The starting design is a nanobody set against bL21, a protein of the large bacterial ribosomal subunit. Both chains are numbered sequentially, without an antibody numbering scheme.

Target sequence: MSYAIIETGGKQYRVEVGRFYDVELLEAEPDSKLTIDKVLFANLDGDISIGQPIVDNASVEVTVLRHLKAKKVIVYKMRPKKKTRRKNGHRQPLSRIMVEAINLSGKAA

Starting nanobody: QVQLQESGGGLVQAGGSLRLSCAASGSVSSRYIMTWYRQAPGKQREWVATMGIEGETDYASSVEGRFTLSRDNAKNTVYLQMNSLKPEDTAVYYCNLIQRGVDYWGQGTQVTVSS

The two are predicted to dock like this:
């Protein structure tokens, strides 16, 4: 089993080749290929690398499929004496990526 | 090596349906990503739909609800069922397969939707 933990947009994601992930909005255009160099951990078929904090010579290749908004999050504010509900809609901008490869020191999965 | 062959394109009236096939041959494993792209004359190539290794799918908003991916693992073939076709769906449709980080491309199949 091969996977990596990457960091983008200040958040961490556990990713496997061939799967979709919704990450913090990337500046790249849809249908762009990107290389993510902020790899915190990689396991390539049992060959484990742990970043301190970044794994040197590791990268994750992705294609940006599209940009989207996360489902609306409703934030309720409860006040003990008033019992009021206040609806604040927020949809986090995201990018959906397809993970195509995980590279470590010239080895890929 | 992997070779891809698209088929199922043609001329169809608006509102009609077509099913595209992308058959993979050669050294094909069960662990591949299959993507359909399309390109209309004078336009940039556009992502249409992707099927991940575990069979999860996602679609461009322009085709969501009308197009459906499916896969026959025994035949190493991915299908794109295209329903409720519109003239703006007219394009050459290309399949792309990624296996072990290597891209393979078909030659494309023409889809023409008349009004």
């Amino acid at each position: 089993m091969s996977y990596a933990i990457i960091e983008t947009g200040g958040k961490q994601y556990r990713v496997e080749v061939g799967r979709f992930y919704d990450v913090e909005l990337l500046e790249a255009e849809p249908d762009s290929k990107l290389t993510i160099d902020k790899v915190l951990f990689a396991n390539l078929d049992g060959d484990i690398s742990i970043g301190q904090p970044i794994v040197d010579n590791a990268s994750v290749e992705v294609t940006v499929l599209r940009h989207l908004k996360a489902k609306k999050v409703i934030v309720y504010k409860m006040r003990p004496k008033k019992k009021t509900r206040r609806k604040n809609g927020h949809r986090q901008p995201l990018s959906r990526i397809m993970v195509e490869a995980i590279n470590l020191s010239g080895k890929a999965a | 090596q992997v070779q891809l062959q698209e088929s199922g394109g043609g001329l169809v009236q608006a509102g009609g349906s077509l099913r595209l096939s992308c058959a993979a041959s050669g050294s094909v494993s069960s662990r591949y990503i299959m993507t359909w792209y399309r390109q209309a004359p004078g336009k940039q190539r556009e992502w249409v739909a992707t099927m991940g290794i575990e069979g999860e799918t996602d679609y461009a908003s322009s085709v969501e609800g009308r197009f459906t991916l499916s896969r026959d693992n025994a035949k190493n073939t991915v299908y794109l069922q295209m329903n409720s076709l519109k003239p703006e769906d007219t394009a050459v449709y290309y399949c792309n397969l990624i296996q072990r980080g290597v891209d393979y491309w078909g030659q494309g199949t023409q889809v023409t939707v008349s009004s």

The nanobody lies across a surface made mostly of strands. In CDR2, Ile53 touches the target's Val17 and Gly18, with a backbone hydrogen bond to the latter. Thr50, Glu56 and Asp58 gather around the target's Phe20, and Asp58 forms salt bridges with its Arg66 and Arg96. Ile33 of CDR1 rests on the target's Gly18 and Met98.

From the framework, Trp47 meets the target's Leu65 and Arg66, while Tyr37 and Arg45 engage its Asp31. In CDR3, Ile98 lies against the target's Glu100, and Asp103 pairs with its Lys33 while sitting near that same glutamate. All structures and effects described here come from prediction, not measurement, and real binding may differ.

## Leucine at 52

In silico, Gly52Leu should sharply lower affinity for the target. This CDR2 glycine only grazes the target's Gly18, Phe20 and Met98, yet with leucine the model cannot place the nanobody reliably. There may be little room here for a side chain.

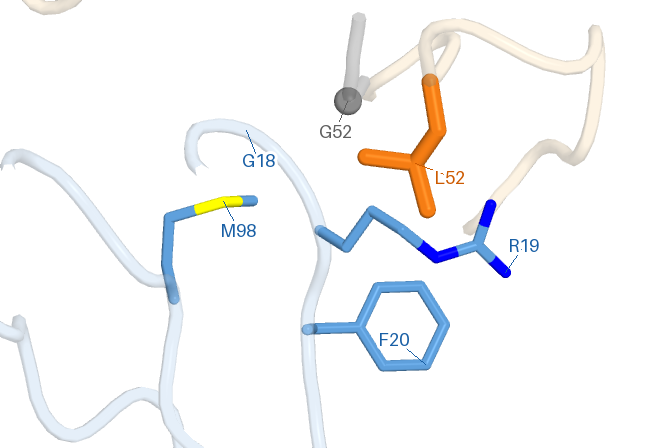
Gly52Leu near the target's Gly18, Phe20 and Met98, with the old residue gray, the new one orange and target residues blue. Here and below, any dashes link polar atoms that lie close in one sampled model; the text follows the consensus of the predictions, so the two can differ.

## Glutamine at 58

With Asp58Gln, the binder is predicted to fall far below the starting design. Aspartate pairs with the target's Arg66 and Arg96, whereas neutral glutamine cannot form salt bridges. Losing that charge plausibly explains why no dependable pose emerges.

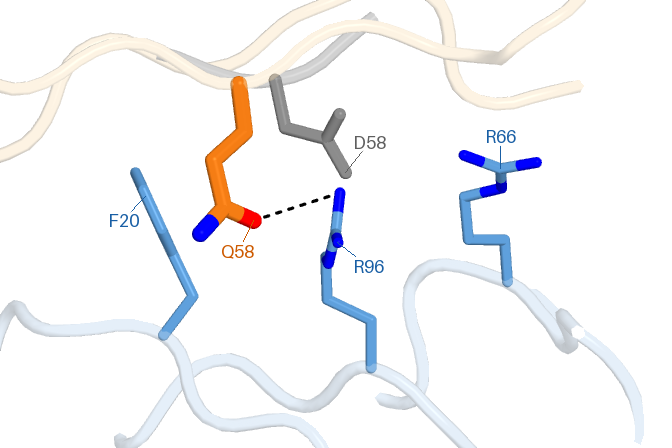
Asp58Gln beside the target's Phe20, Arg66 and Arg96.

## Positions 50, 53 and 57

Together, Thr50Ala, Ile53Pro and Thr57Ser shift predicted binding very unfavorably, leaving the pose uncertain. Both threonines border the target's Phe20, and their replacements are smaller. Proline lacks an amide hydrogen and could disturb the backbone bond to its Gly18. No single change can be blamed.

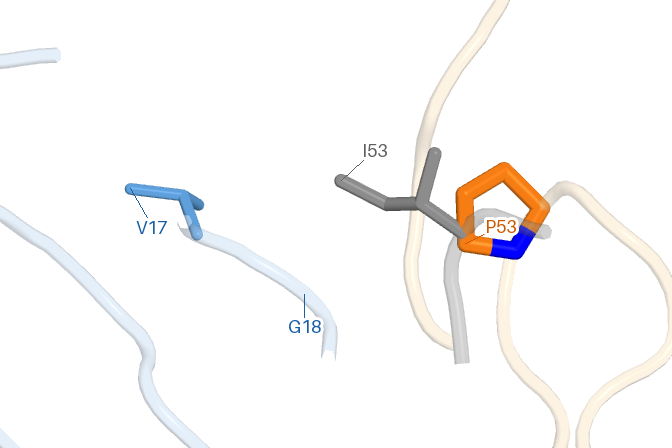
Ile53Pro, laid onto the earlier pose, with the target's Val17 and Gly18.

## Valine at 53

For Ile53Val, the model gives improved binding. Valine keeps the backbone hydrogen bond and packing with the target's Gly18 but gives up Val17. The shorter branched side chain may let CDR2 settle more comfortably, though the contacts alone do not explain the gain. This becomes the best design so far.

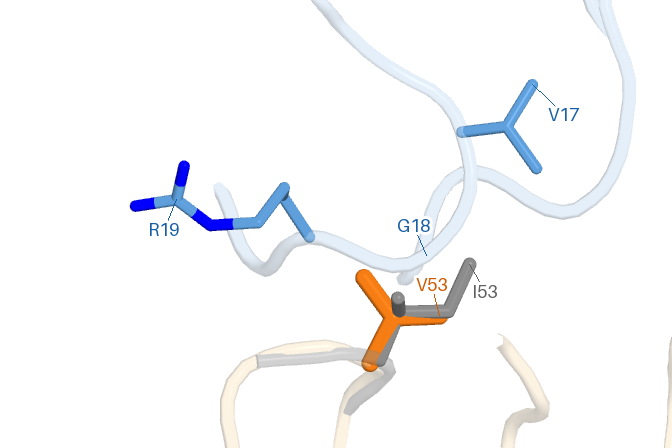
Ile53Val beside the target's Val17, Gly18 and Arg19.

## Lysine at 52

Gly52Lys greatly weakens predicted binding, and the complex has no clear arrangement. A long, positive side chain replaces the glycine near the target's Phe20 and Met98. Crowding is a likely cause, perhaps worsened by the target's nearby arginines.

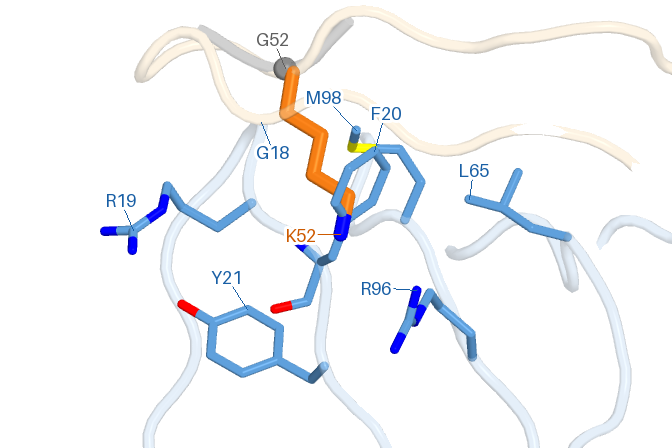
Gly52Lys, laid onto the earlier pose, among target residues including Arg19, Phe20, Arg96 and Met98.

## Positions 52, 56 and 58

The call for Gly52Ser, Glu56Tyr and Asp58Leu is that predicted binding is far down, with no trustworthy pose. In the best design so far, Glu56 pairs with the target's Arg19 and Asp58 with its Arg66 and Arg96. The variant removes both charges while adding a side chain at 52, and any of this could contribute.

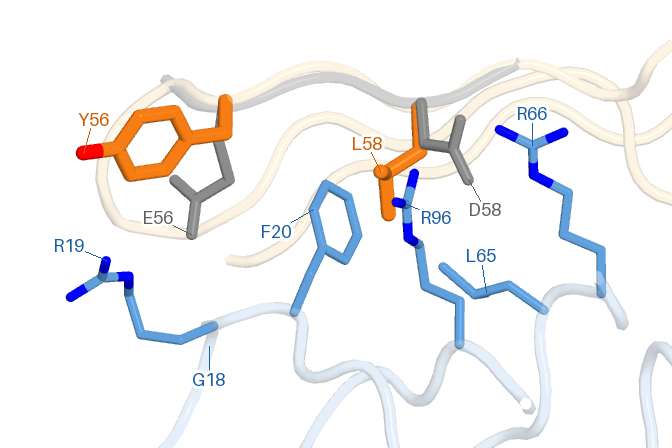
Asp58Leu and Glu56Tyr, laid onto the earlier pose, near the target's Arg19, Phe20, Arg66 and Arg96.

## Positions 52, 54 and 103

In silico, Gly52Pro, Glu54Asp and Asp103Asn should cut affinity steeply. Proline stiffens a flexible point in CDR2, and aspartate shortens the acid that reaches the target's Arg19. Asparagine removes a charge near its Glu100, but without a settled pose any benefit is hidden.

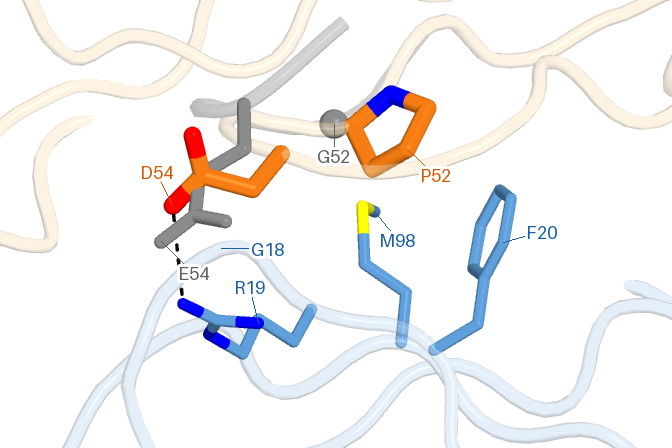
Gly52Pro and Glu54Asp near the target's Gly18, Arg19, Phe20 and Met98.

## Positions 56, 58 and 98

Carrying Glu56Asp, Asp58Asn and Ile98Val, the binder is expected to greatly underperform the best design so far, and its placement is unresolved. Side chains shorten beside the target's Arg19 and Glu100, while the charge facing its Arg66 and Arg96 disappears. Given the glutamine result, Asp58Asn is a suspect, though it is not isolated.

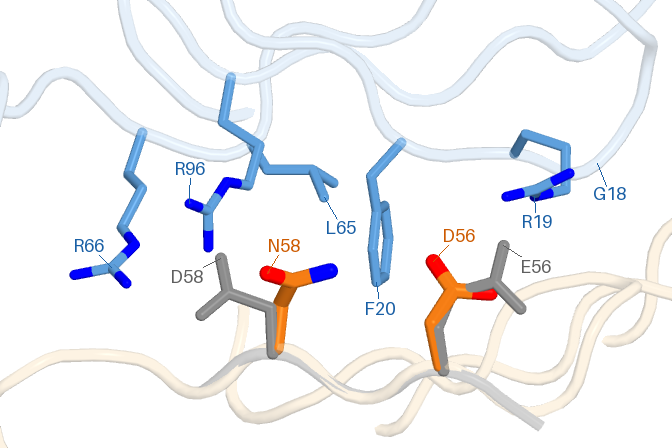
Asp58Asn and Glu56Asp, laid onto the earlier pose, with the target's Arg19, Phe20, Arg66 and Arg96.

## Positions 56, 58 and 59

Placed in the best design so far, Glu56Leu, Asp58Pro and Tyr59Leu move modelled binding strongly for the worse. Tyr59 only brushes the target's Arg66, but the other changes replace acids with nonpolar residues opposite arginines. That mismatch may be why no convincing pose forms.

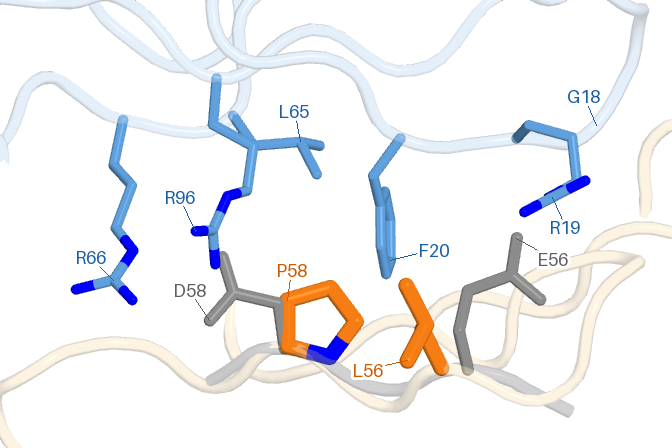
Asp58Pro and Glu56Leu, laid onto the earlier pose, near the target's Arg19, Phe20, Arg66 and Arg96.

## Glutamine at 54

The model's output for Glu54Gln is essentially unaltered binding. Glutamine still lies against the target's Arg19 and trades the salt bridge for a hydrogen bond, suggesting that this CDR2 charge is dispensable. The change is not kept.

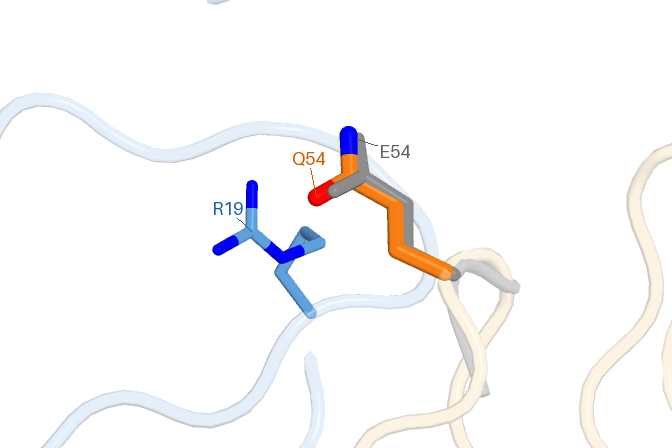
Glu54Gln beside the target's Arg19.

## Positions 53, 54 and 100

Val53Ile, Glu54Ala and Arg100Gly together weaken predicted binding. Isoleucine regains the target's Val17, alanine all but loses its Arg19, and the binder's residue 100 makes no lasting contact either way. Undoing the valine gain could account for the drop, with the other changes possibly adding to it.

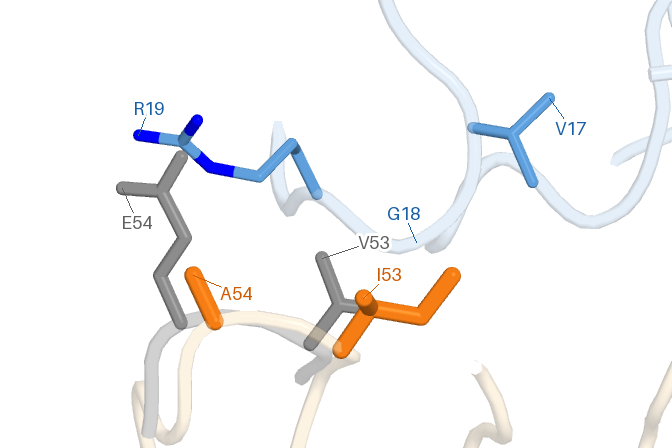
Val53Ile and Glu54Ala with the target's Val17, Gly18 and Arg19.

## Tryptophan at 58

For Asp58Trp, the call is a steep fall in predicted binding. An aromatic ring can stack against arginine, but here no reliable pose results. Bulk apparently cannot replace a compact acid among the target's Phe20, Arg66 and Arg96.

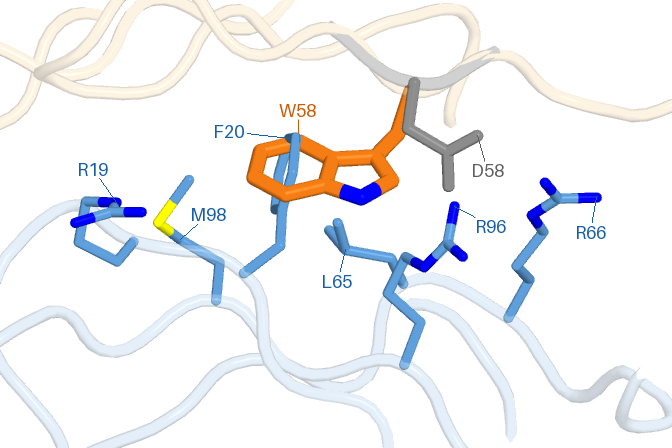
Asp58Trp, laid onto the earlier pose, among target residues including Phe20, Arg66 and Arg96.

## Aspartate at 56

In silico, Glu56Asp should raise affinity substantially. Aspartate stays against the target's Phe20 but loses the salt bridge to its Arg19. The binder's Glu54 also loosens from Arg19, and Tyr37 and Arg45 lose their bonds to the target's Asp31. These losses do not explain the gain, although a shorter side chain may fit better beside the ring.

This is now the best design so far. The same change appeared alongside Asp58Asn and Ile98Val, showing how a combination can mask a useful substitution.

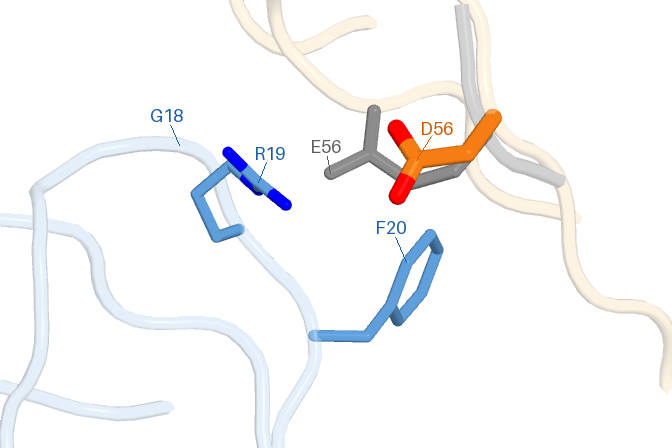
Glu56Asp near the target's Gly18, Arg19 and Phe20.

## Positions 53, 54 and 56

With Val53Tyr, Glu54Ile and Asp56Phe, the binder is predicted to trail the best design so far by a wide margin. Large rings replace small side chains at the target's Gly18 and Phe20, and the acid near its Arg19 goes. Crowding may explain the uncertain pose.

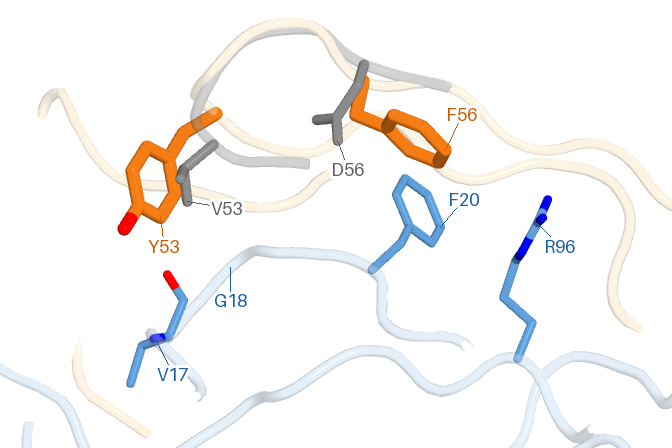
Asp56Phe and Val53Tyr, laid onto the earlier pose, with the target's Val17, Gly18, Phe20 and Arg96.

## Proline at 33

Ile33Pro shifts computed binding very unfavorably. By now the binder's Ile33 spans the target's Gly18, Met98 and Glu100, and proline no longer reaches Glu100. Tyr37 regains its bond to the target's Asp31 and Asp103 moves away from Glu100, without rescuing the variant. Lost packing or a strained CDR1 backbone may be responsible.

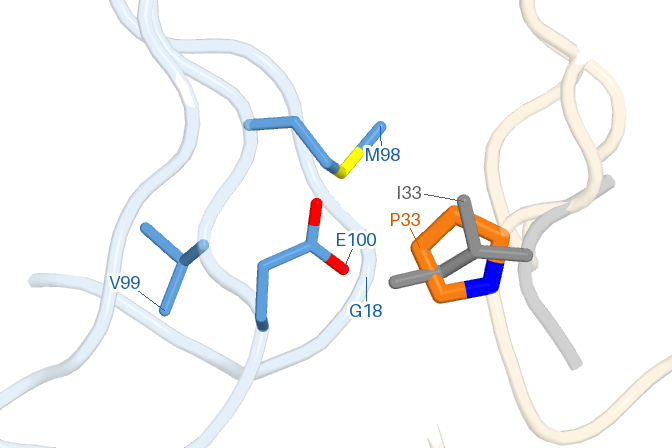
Ile33Pro against the target's Gly18, Met98, Val99 and Glu100.

## Positions 59, 98 and 103

For Tyr59Gly, Ile98Val and Asp103His, the model reports improved binding. Histidine gives up the salt bridge with the target's Lys33 but replaces a like-charge encounter with a hydrogen bond to its Glu100. Val98 still rests on that glutamate, and position 59 remains marginal to the target's Arg66. Relieved repulsion is a plausible reason, but the credit cannot be divided. All three changes enter the best design so far.

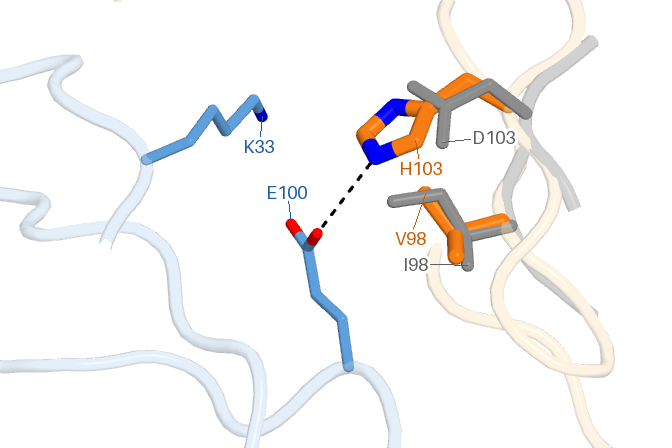
Asp103His and Ile98Val beside the target's Lys33 and Glu100.

## Glutamate at 52

Gly52Glu weakens predicted binding. Glutamate packs against the target's Arg19 and Phe20 and forms a salt bridge with the arginine, which the binder's Val53 and Glu54 now also touch. Charge pairing may help preserve a pose that leucine and lysine lost in earlier designs, but it seems not to repay the cost of replacing glycine.

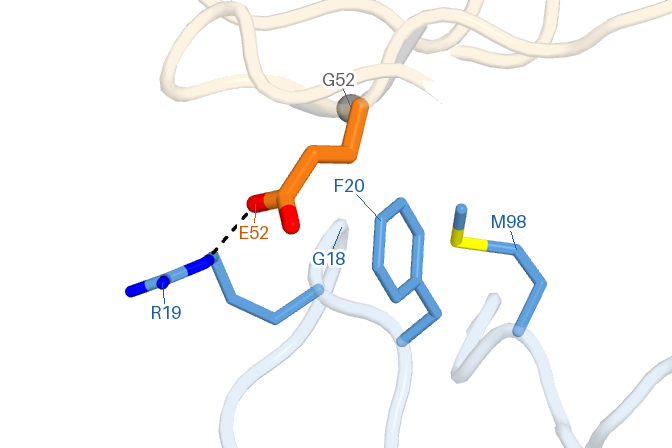
Gly52Glu with the target's Gly18, Arg19, Phe20 and Met98.

## Positions 33, 57 and 58

The call for Ile33Leu, Thr57Tyr and Asp58Glu is that modelled binding is down sharply. Leu33 and Tyr57 contact much what their predecessors did. Glu58 keeps the salt bridges, but its packing moves from the target's Phe20 and Arg96 to Leu65 and Arg66, and the binder's Trp47 loses Arg66.

New contacts, from the binder's Arg31 to the target's Glu16 and Val17 and from Val53 to its Arg19, do not compensate. Length may matter at 58 as well as charge, though the accompanying changes leave this open.

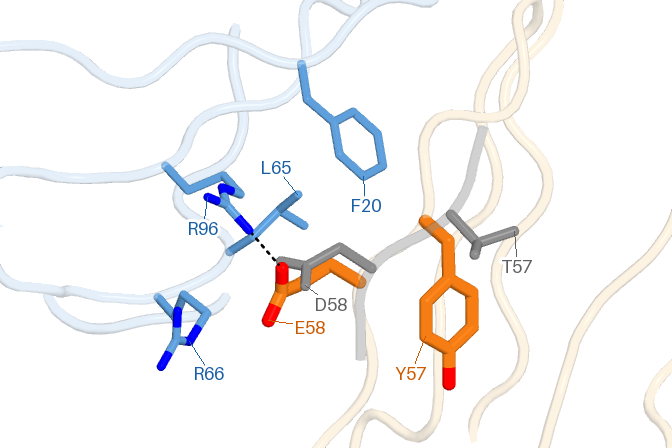
Asp58Glu and Thr57Tyr near the target's Phe20, Leu65, Arg66 and Arg96.

## Positions 31, 56 and 98

In silico, Arg31Glu, Asp56Glu and Val98Ile should lower affinity greatly. The binder's residue 31 loses its faint touch on the target's Val17, while Glu56 and Ile98 keep their packing partners. Glu54 returns to the target's Arg19, and Ile33 slips off its Glu100. These modest shifts explain little, but the drop fits the earlier preference for Asp56.

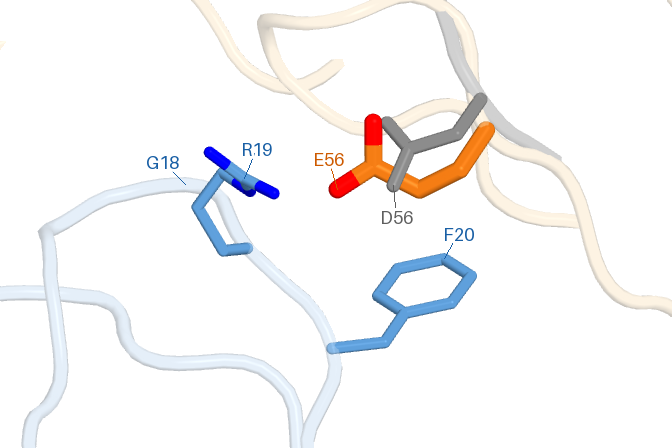
Asp56Glu beside the target's Gly18, Arg19 and Phe20.

## What the target favors

The best design overall carries Ile53Val, Glu56Asp, Tyr59Gly, Ile98Val and Asp103His. Its interface is confidently modelled, and it is predicted to bind far better than the start.

Final nanobody: QVQLQESGGGLVQAGGSLRLSCAASGSVSSRYIMTWYRQAPGKQREWVATMGVEGDTDGASSVEGRFTLSRDNAKNTVYLQMNSLKPEDTAVYYCNLVQRGVHYWGQGTQVTVSS

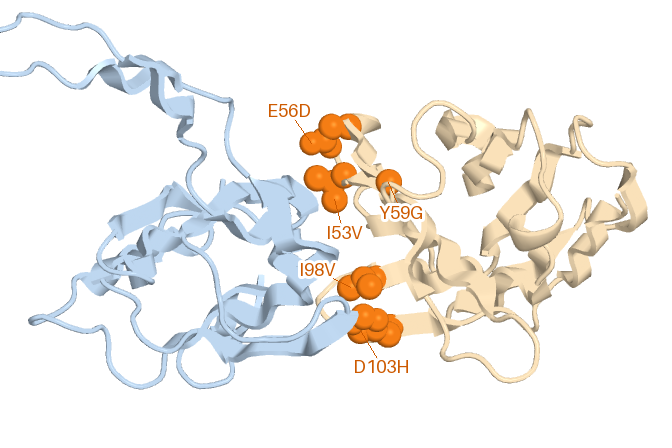
The final complex, with the target pale blue, the binder pale orange and side chains that differ from the start as orange spheres.

The predictions favor a compact, acidic CDR2. Asp58 supplies a short negative side chain for the target's Arg66 and Arg96, and every variant replacing it fares much worse. Asp56 suits the edge of the target's Phe20, alongside Thr50. Position 52 does best as glycine, and 53 as a small branched valine with its backbone bonded to the target's Gly18. Position 54 accepts neutral glutamine.

Around this core, the favored design keeps Ile33 on the target's Gly18, Met98 and Glu100, and Trp47 on its Leu65 and Arg66, with a backbone hydrogen bond to its Asp31. Val98 and a hydrogen-bonding His103 face the target's Glu100, though they are supported only as a set with Gly59.

The predictions argue against bulky additions at the CDR2 contact positions, proline at 33 and any loss of charge at 58. They also discourage adding salt bridges for their own sake, since close fit appears to matter more here than extra contacts with the target's Arg19.